Researcher: The target is the export cytoplasm protein SecA ATPase RNA helicase, from Bacillales.

Target sequence: MIEIKVNEQILPAQLATVFAASGIKRPVDDLDRLHQMLQHANLLITAWDGEKLVGVARSLTDYSYCCYLSDLAVDQQVQAKGIGRALIEETKKTNRRQRYAHPSSFKRSDGLLSKSRV

Starting minibinder: QDDEEKYYREYSPKTGKEVEYIIAPNMIYARYGDLRMVLRANPDIEDEPFTEKQIENYEQIFRELLQ

Predicted structure:
Amino acid sequence: MIEIKVNEQILPAQLATVFAASGIKRPVDDLDRLHQMLQHANLLITAWDGEKLVGVARSLTDYSYCCYLSDLAVDQQVQAKGIGRALIEETKKTNRRQRYAHPSSFKRSDGLLSKSRV
Amino acid sequence: QDDEEKYYREYSPKTGKEVEYIIAPNMIYARYGDLRMVLRANPDIEDEPFTEKQIENYEQIFRELLQ
Repeated sequence: MIEIKVNEQILPAQLATVFAASGIKRPVDDLDRLHQMLQHANLLITAWDGEKLVGVARSLTDYSYCCYLSDLAVDQQVQAKGIGRALIEETKKTNRRQRYAHPSSFKRSDGLLSKSRV
Repeated sequence: QDDEEKYYREYSPKTGKEVEYIIAPNMIYARYGDLRMVLRANPDIEDEPFTEKQIENYEQIFRELLQ
């Protein structure tokens, strides 16, 4: 059964493995570069077949206005199971959840509308 | 001709969902609501193209979004 996870931490070697298994051309032999890609992107949606990573969607997002998905990779052995769609939909859902999770907290905590807590 | 960009806009009246995308040999741009997808075939080799199978697979994913 395929499970979708949000911001589950993965190793650069795991990312390399799913990139290679998907056929997408990424720097799979440069683990330091893959590490930087994981460190500097702020939204990672992963798909799992048990303990095996079989898909990723890696995005840069502000959770408010823009979300840019730059890697969409699914293991070729499981590509016909709707995993690519699931990764995209969870990316969109996570952006929506973060946008609405703190409407009062955003207003109160950073003082966007009032610093006096009116 | 294999360097031509092709534009698609697909809409489902049933679900009201829409996806808009441009297929170039080396890059796919897609919009799905507020989500932008910028998928390069190979970020390190500018002119390396997607295979036909990769393009068909991404097109299938985009059609599935409309369901």

Modeller: Every structure and every effect on binding here is a computational prediction, not a measurement.

Researcher: Binder loop residue E48 only grazes target K25. If E48Y goes in, is the complex more or less stable?

Modeller: Far less stable, by prediction. The variant has no reliable placement on the target, so there are no contacts to explain why.

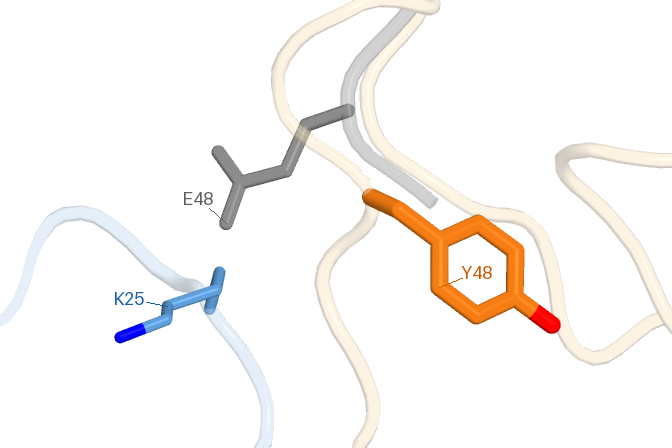
E48Y overlaid on the baseline pose, with the old side chain gray, the new one orange and target K25 blue. The close-ups each come from a single predicted structure, whose polar contacts are dashed; the text goes by what most predictions agree on, which may be fewer bonds.

Researcher: Y58, in the binder's helix, rests against target L72 and hydrogen-bonds to its backbone. With Y58E, does the binder hold on any differently?

Modeller: Yes, its predicted hold is much weaker, with no dependable pose. Glutamate probably cannot replace the ring's packing, and it puts a charge beside a hydrophobic residue.

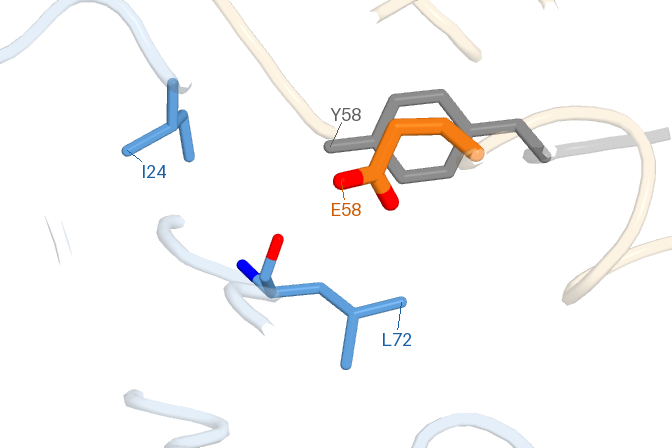
Y58E with target I24 and L72.

Researcher: Binder loop residue A41 brushes target K25 and R26. Does A41V leave binding intact?

Modeller: No, predicted binding is severely impaired, and no convincing complex emerges. The loop may lack room for a branched side chain.

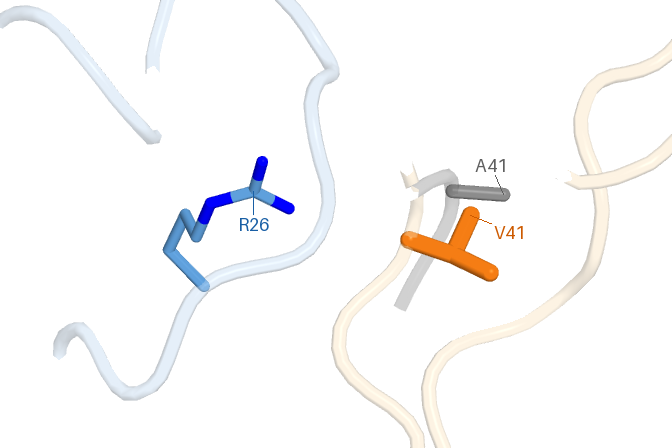
A41V overlaid on the baseline pose, beside target R26.

Researcher: R40, on the binder's fourth strand, hydrogen-bonds through its backbone to target R26, while binder helix residue N57 scarcely reaches target Q79. Do R40N and N57Y make the complex more or less stable?

Modeller: More stable in the prediction, so this variant becomes the baseline. N40 keeps the backbone bond, Y57 packs against Q79, and binder A41 gains a backbone bond with target K25. The ring plausibly offers Q79 a broader surface, though either substitution could be responsible.

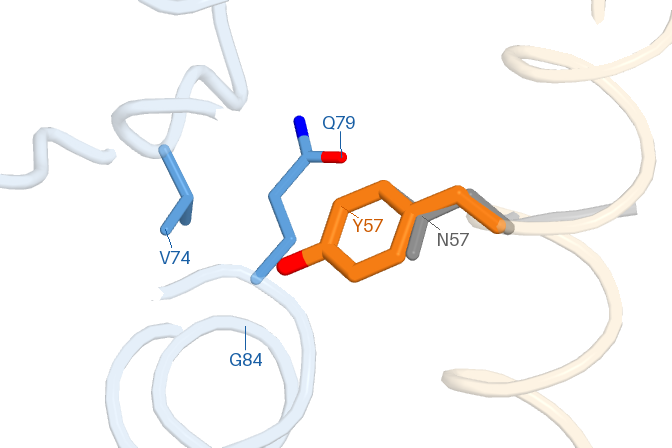
N57Y with target V74, Q79 and G84.

Researcher: Binder N40 and A41 now bond through their backbones to target R26 and K25, respectively. If we swap in N40Y and A41W, does the hold change?

Modeller: Yes, it is expected to weaken greatly, and the binder's position becomes uncertain. Two large rings may crowd a stretch where the chains approach closely.

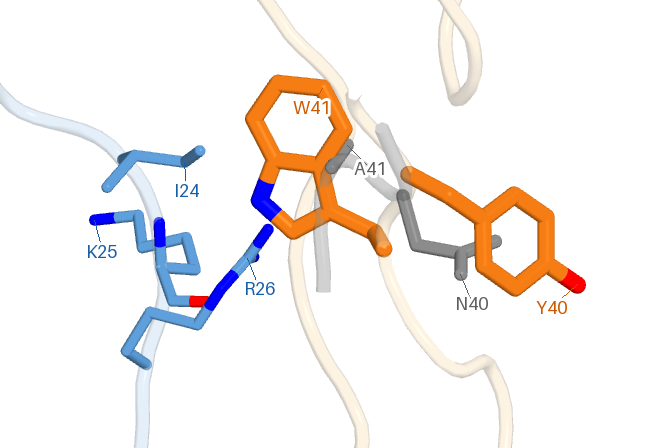
N40Y and A41W overlaid on the baseline pose, with target I24, K25 and R26.

Researcher: M37, on the binder's fourth strand, lies against target L69 and I88. Does M37N leave binding intact?

Modeller: No, computed binding suffers badly, with no trustworthy pose. A short, polar amide is probably a poor partner for those hydrophobic side chains.

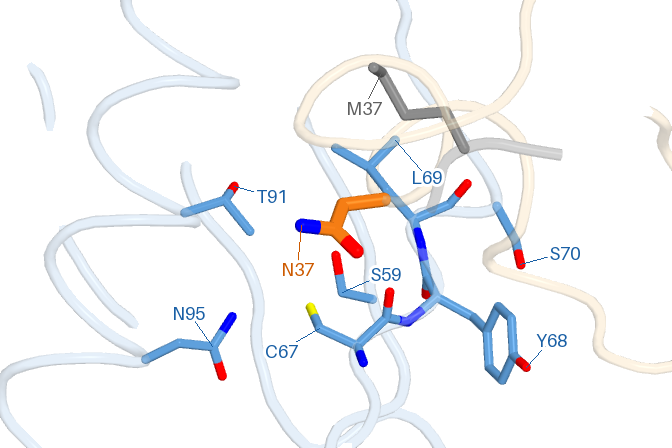
M37N overlaid on the baseline pose, with target residues including C67, L69 and T91.

Researcher: Near M37 and its contacts, binder L39 rests on target S70 and L72. With M37V and L39S, is the complex more or less stable?

Modeller: Less stable, as modelled. V37 reaches target L69 but not I88, while S39 hydrogen-bonds to target R26 and the backbone of S70. The new bonds apparently do not repay the hydrophobic packing lost across the pair.

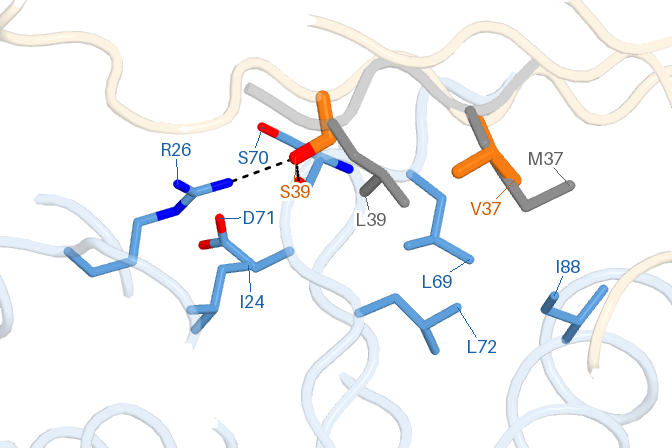
M37V and L39S with target residues including R26, L69, S70, L72 and I88.

Researcher: In this baseline, binder E48 packs against target K25. Does E48L change how the binder holds on?

Modeller: Yes, the predicted hold drops sharply, with no settled pose. Tyrosine and leucine both remove a negative charge near that lysine, which may be what matters.

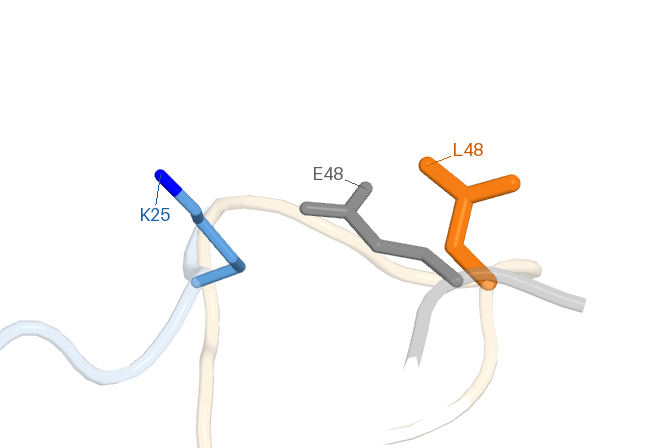
E48L overlaid on the baseline pose, beside target K25.

Researcher: Y8, on the binder's first strand, has no consistent target contact, and binder loop residue N42 leans on target K25. Do Y8F and N42D leave binding intact?

Modeller: Yes, and they improve predicted binding, so both join the baseline. F8 still lacks a consistent contact, D42 stays against K25, and binder E64 stops packing against target R85. Aspartate may suit the nearby positive charge, but its effect is not separated from that of F8.

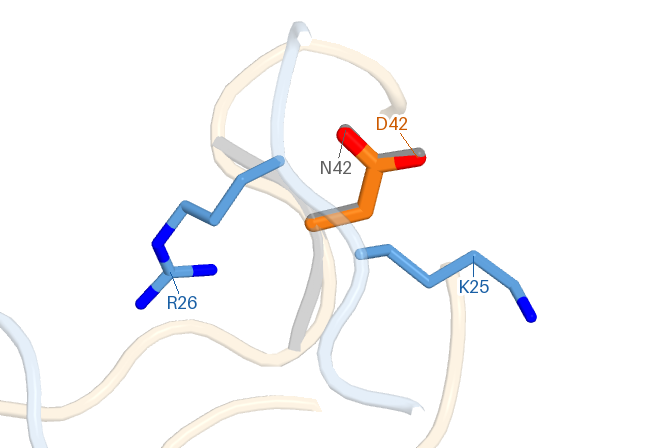
N42D with target K25 and R26.

Researcher: Binder V38, on the fourth strand, pairs backbones with target L69, and binder Y57 lies against target Q79. Do V38N and Y57N make the complex more or less stable?

Modeller: Much less stable, by prediction. Both contacts persist, and N38 adds packing and a hydrogen bond with target Y68. Binder D42 trades target K25 for a salt bridge with target R33. Binder A41 and F50 pack against K25, but A41 loses its backbone bond there, and binder L35 leaves target T91. Asparagine favors strands less than valine does, which might contribute to this rearrangement.

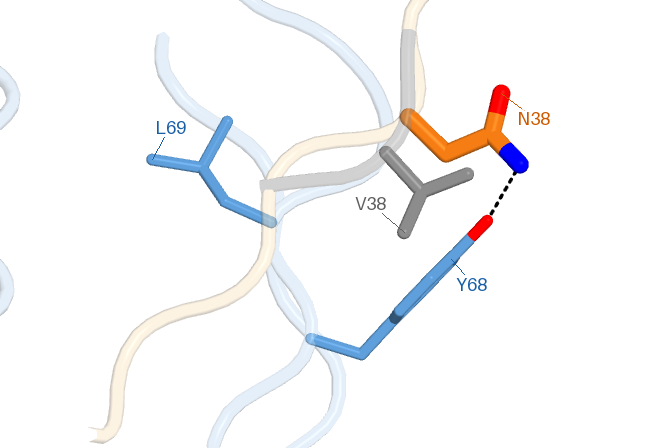
V38N with target Y68 and L69.

Researcher: R36, on the same binder strand, pairs backbones with target C67 and L69 and rests on target Y68. If we combine R36H with Y57N, removing the ring beside target Q79, does the hold differ?

Modeller: Yes, the modelled hold is far weaker. H36 keeps the backbone bonds but loses Y68, N57 has no lasting contact, and binder L39 leaves target D71 and L72. Binder E64 regains packing against target R85, apparently too little to offset those losses.

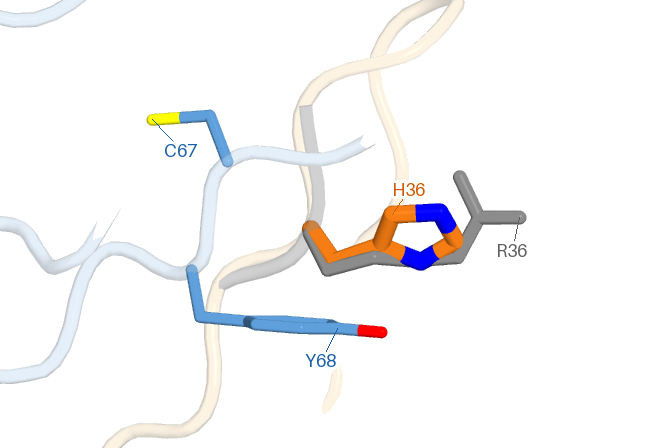
R36H with target C67 and Y68.

Researcher: Binder loop residue I45 makes no regular contact with the target. Does I45N leave binding intact?

Modeller: Yes, and predicted binding improves, so N45 is carried forward. It makes no regular contact either, leaving the gain unexplained by the interface. A polar residue may simply suit this loop.

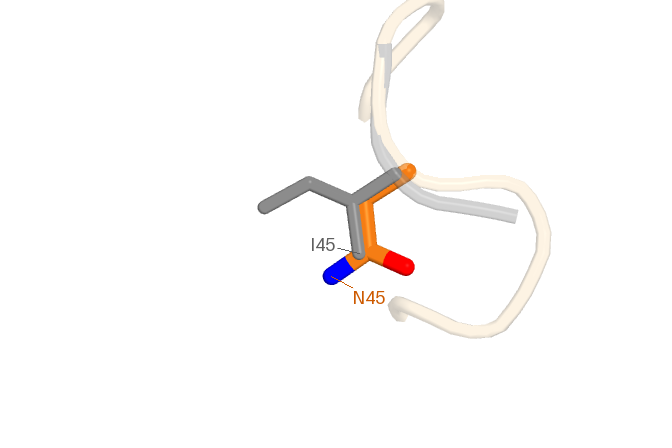
I45N, with no target residue near enough to draw.

Researcher: Binder R36 still bonds to the target strand and touches its Y68, while binder D42 touches target K25. With R36H and D42N, is the complex more or less stable?

Modeller: About equally stable in the prediction, so the baseline stays. H36 again keeps its backbone bonds and loses Y68, N42 stays on K25, and binder L35 gains target L69. This suggests that Y57N contributes to the earlier drop with R36H, although the backgrounds differ.

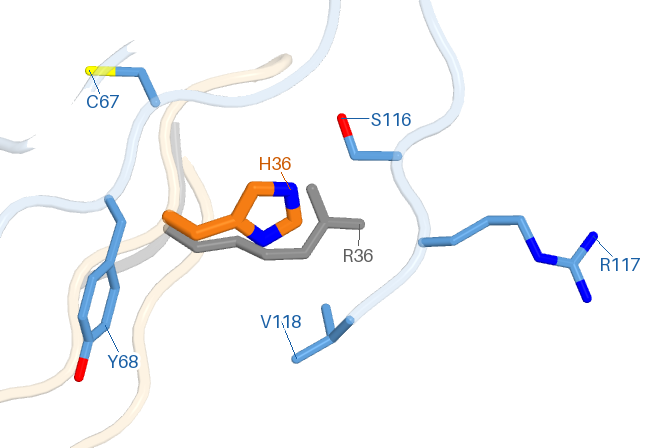
R36H with target C67, Y68, S116, R117 and V118.

Researcher: Y32, on the binder's third strand, packs against target I88, E89 and K92 and hydrogen-bonds to E89. The backbone of binder Q67 bonds to target R85. Do Y32H and Q67D alter the hold?

Modeller: Yes, it is predicted to loosen. D67 keeps its bond, but H32 only skims I88 and K92. Binder D34 loses its salt bridge with K92, and binder R36 leaves target Y68. The smaller ring may cover this target helix less well, though it is not tested alone.

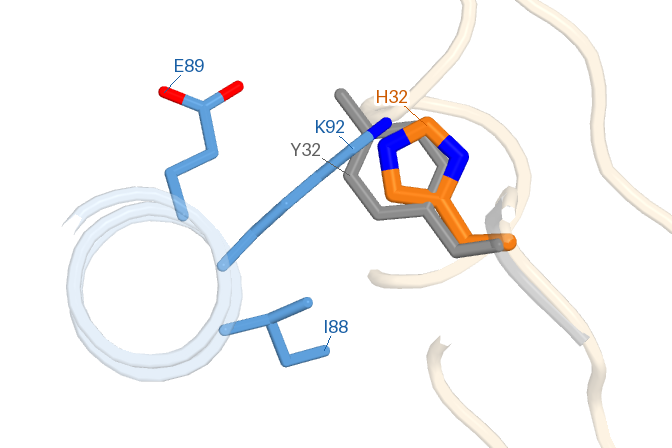
Y32H with target I88, E89 and K92.

Researcher: Y32 has those same helix contacts, and binder L39 now spans target S70, D71 and L72. Do Y32Q and L39F leave binding intact?

Modeller: No, computed binding falls steeply. Q32 only hydrogen-bonds to target K92, and F39 sits against target L69 and L72. Binder L35 shifts from target T91 to K92, and contacts with target R85 grow, but binder K17 and D34 lose their salt bridges to target E89 and K92. Lost ring packing at 32 or extra bulk at 39 could be responsible.

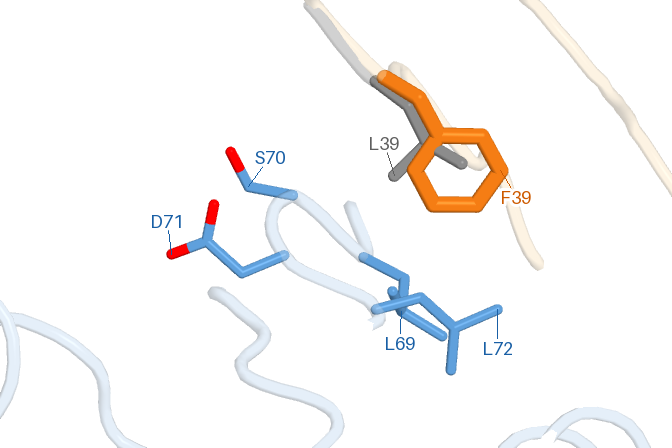
L39F with target L69, S70, D71 and L72.

Researcher: Back to binder V38, paired with target L69, and binder Y57, against target Q79. Do V38L and Y57L make the complex more or less stable?

Modeller: Less stable, as computed. L38 keeps the backbone bond, but L57 has no persistent contact. Binder L39 loses target S70 and D71, and binder D34 its bridge to target K92, despite added packing on target L69 and R85. Leucine may lack tyrosine's reach at 57 or valine's strand preference at 38.

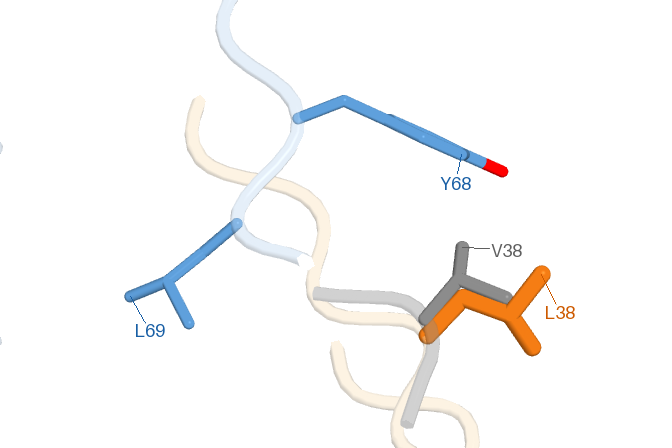
V38L with target Y68 and L69.

Researcher: Binder loop residue G33 just brushes target K92, and binder Y58 packs and bonds with target L72. With G33A and Y58G, does the binder hold on differently?

Modeller: Yes, far more weakly by prediction, with no credible pose. Losing the tyrosine is a likely cause, given Y58E, but alanine could also strain the turn at 33.

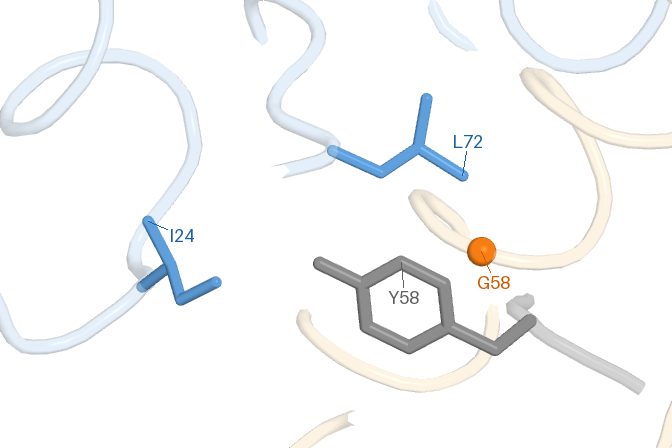
Y58G overlaid on the baseline pose, with target I24 and L72.

Researcher: Again, binder V38 bonds with target L69, and binder Y57 meets target Q79. Do V38I and Y57N leave binding intact?

Modeller: No, they impair predicted binding. I38 keeps the bond and adds packing against target Y68, and N57 still touches Q79. Other contacts shift just as with the two leucines. The drop is milder than with V38N and Y57N, perhaps because isoleucine suits a strand, although the baseline has since changed.

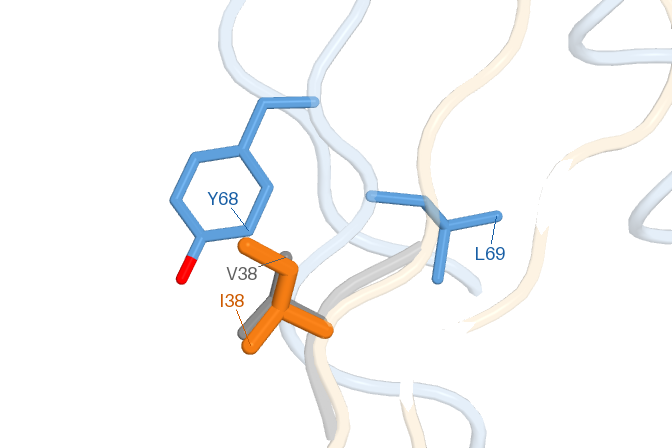
V38I with target Y68 and L69.

Researcher: Binder D42 rests against target K25. If D42G goes in, is the complex more or less stable?

Modeller: Far less stable, as modelled. G42 hardly reaches target K25 and R26, though binder L35 gains target L69. Since asparagine is tolerated here, lost packing or a floppier loop seems a likelier cause than lost charge alone.

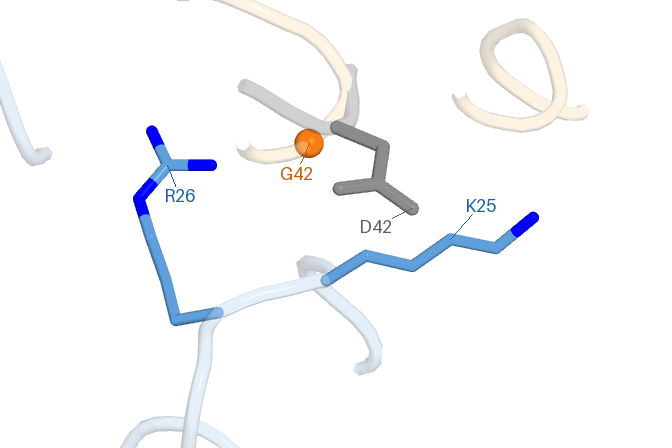
D42G with target K25 and R26.

Researcher: Which design comes out best overall?

Modeller: The one carrying Y8F, R40N, N42D, I45N and N57Y. Its predicted binding is far better than the starting design's, and its interface is modelled with confidence.

Final sequence: QDDEEKYFREYSPKTGKEVEYIIAPNMIYARYGDLRMVLNADPDNEDEPFTEKQIEYYEQIFRELLQ

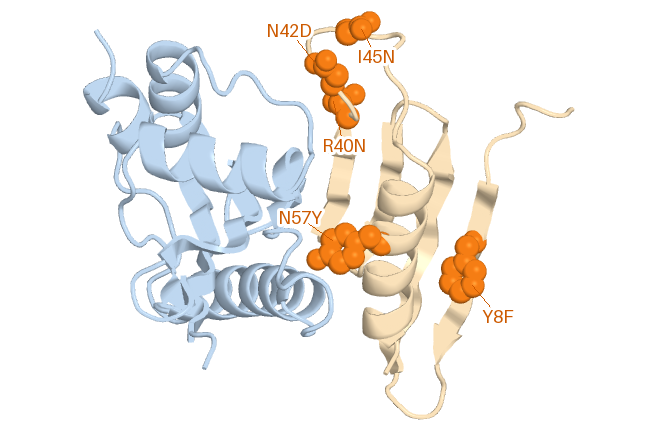
The final complex, with the target pale blue, the binder pale orange and the substituted side chains as orange spheres.

Researcher: What does this target want from a binder?

Modeller: The predictions favor a strand that pairs with the backbone of target C67 and L69 through binder positions 36 and 38, with hydrophobic binder M37 and L39 covering target L69, I88 and L72. Position 36 can tolerate histidine, while valine remains the best-supported choice at 38.

Around that strand, they favor binder tyrosines: Y58 against target L72, Y32 against target I88, E89 and K92, and Y57 against target Q79. Only Y58 is tested alone, but every variant that removes either of the others also fares worse.

Near target K25 and R26, they favor a binder loop with a small alanine at 41, aspartate or asparagine at 42 and glutamate at 48, plus asparagine at 45, off the interface. They argue against adding bulk at 41, placing glycine at 42 or a hydrophobic residue at 48, putting short polar side chains at 37 or 39, and giving up those tyrosines.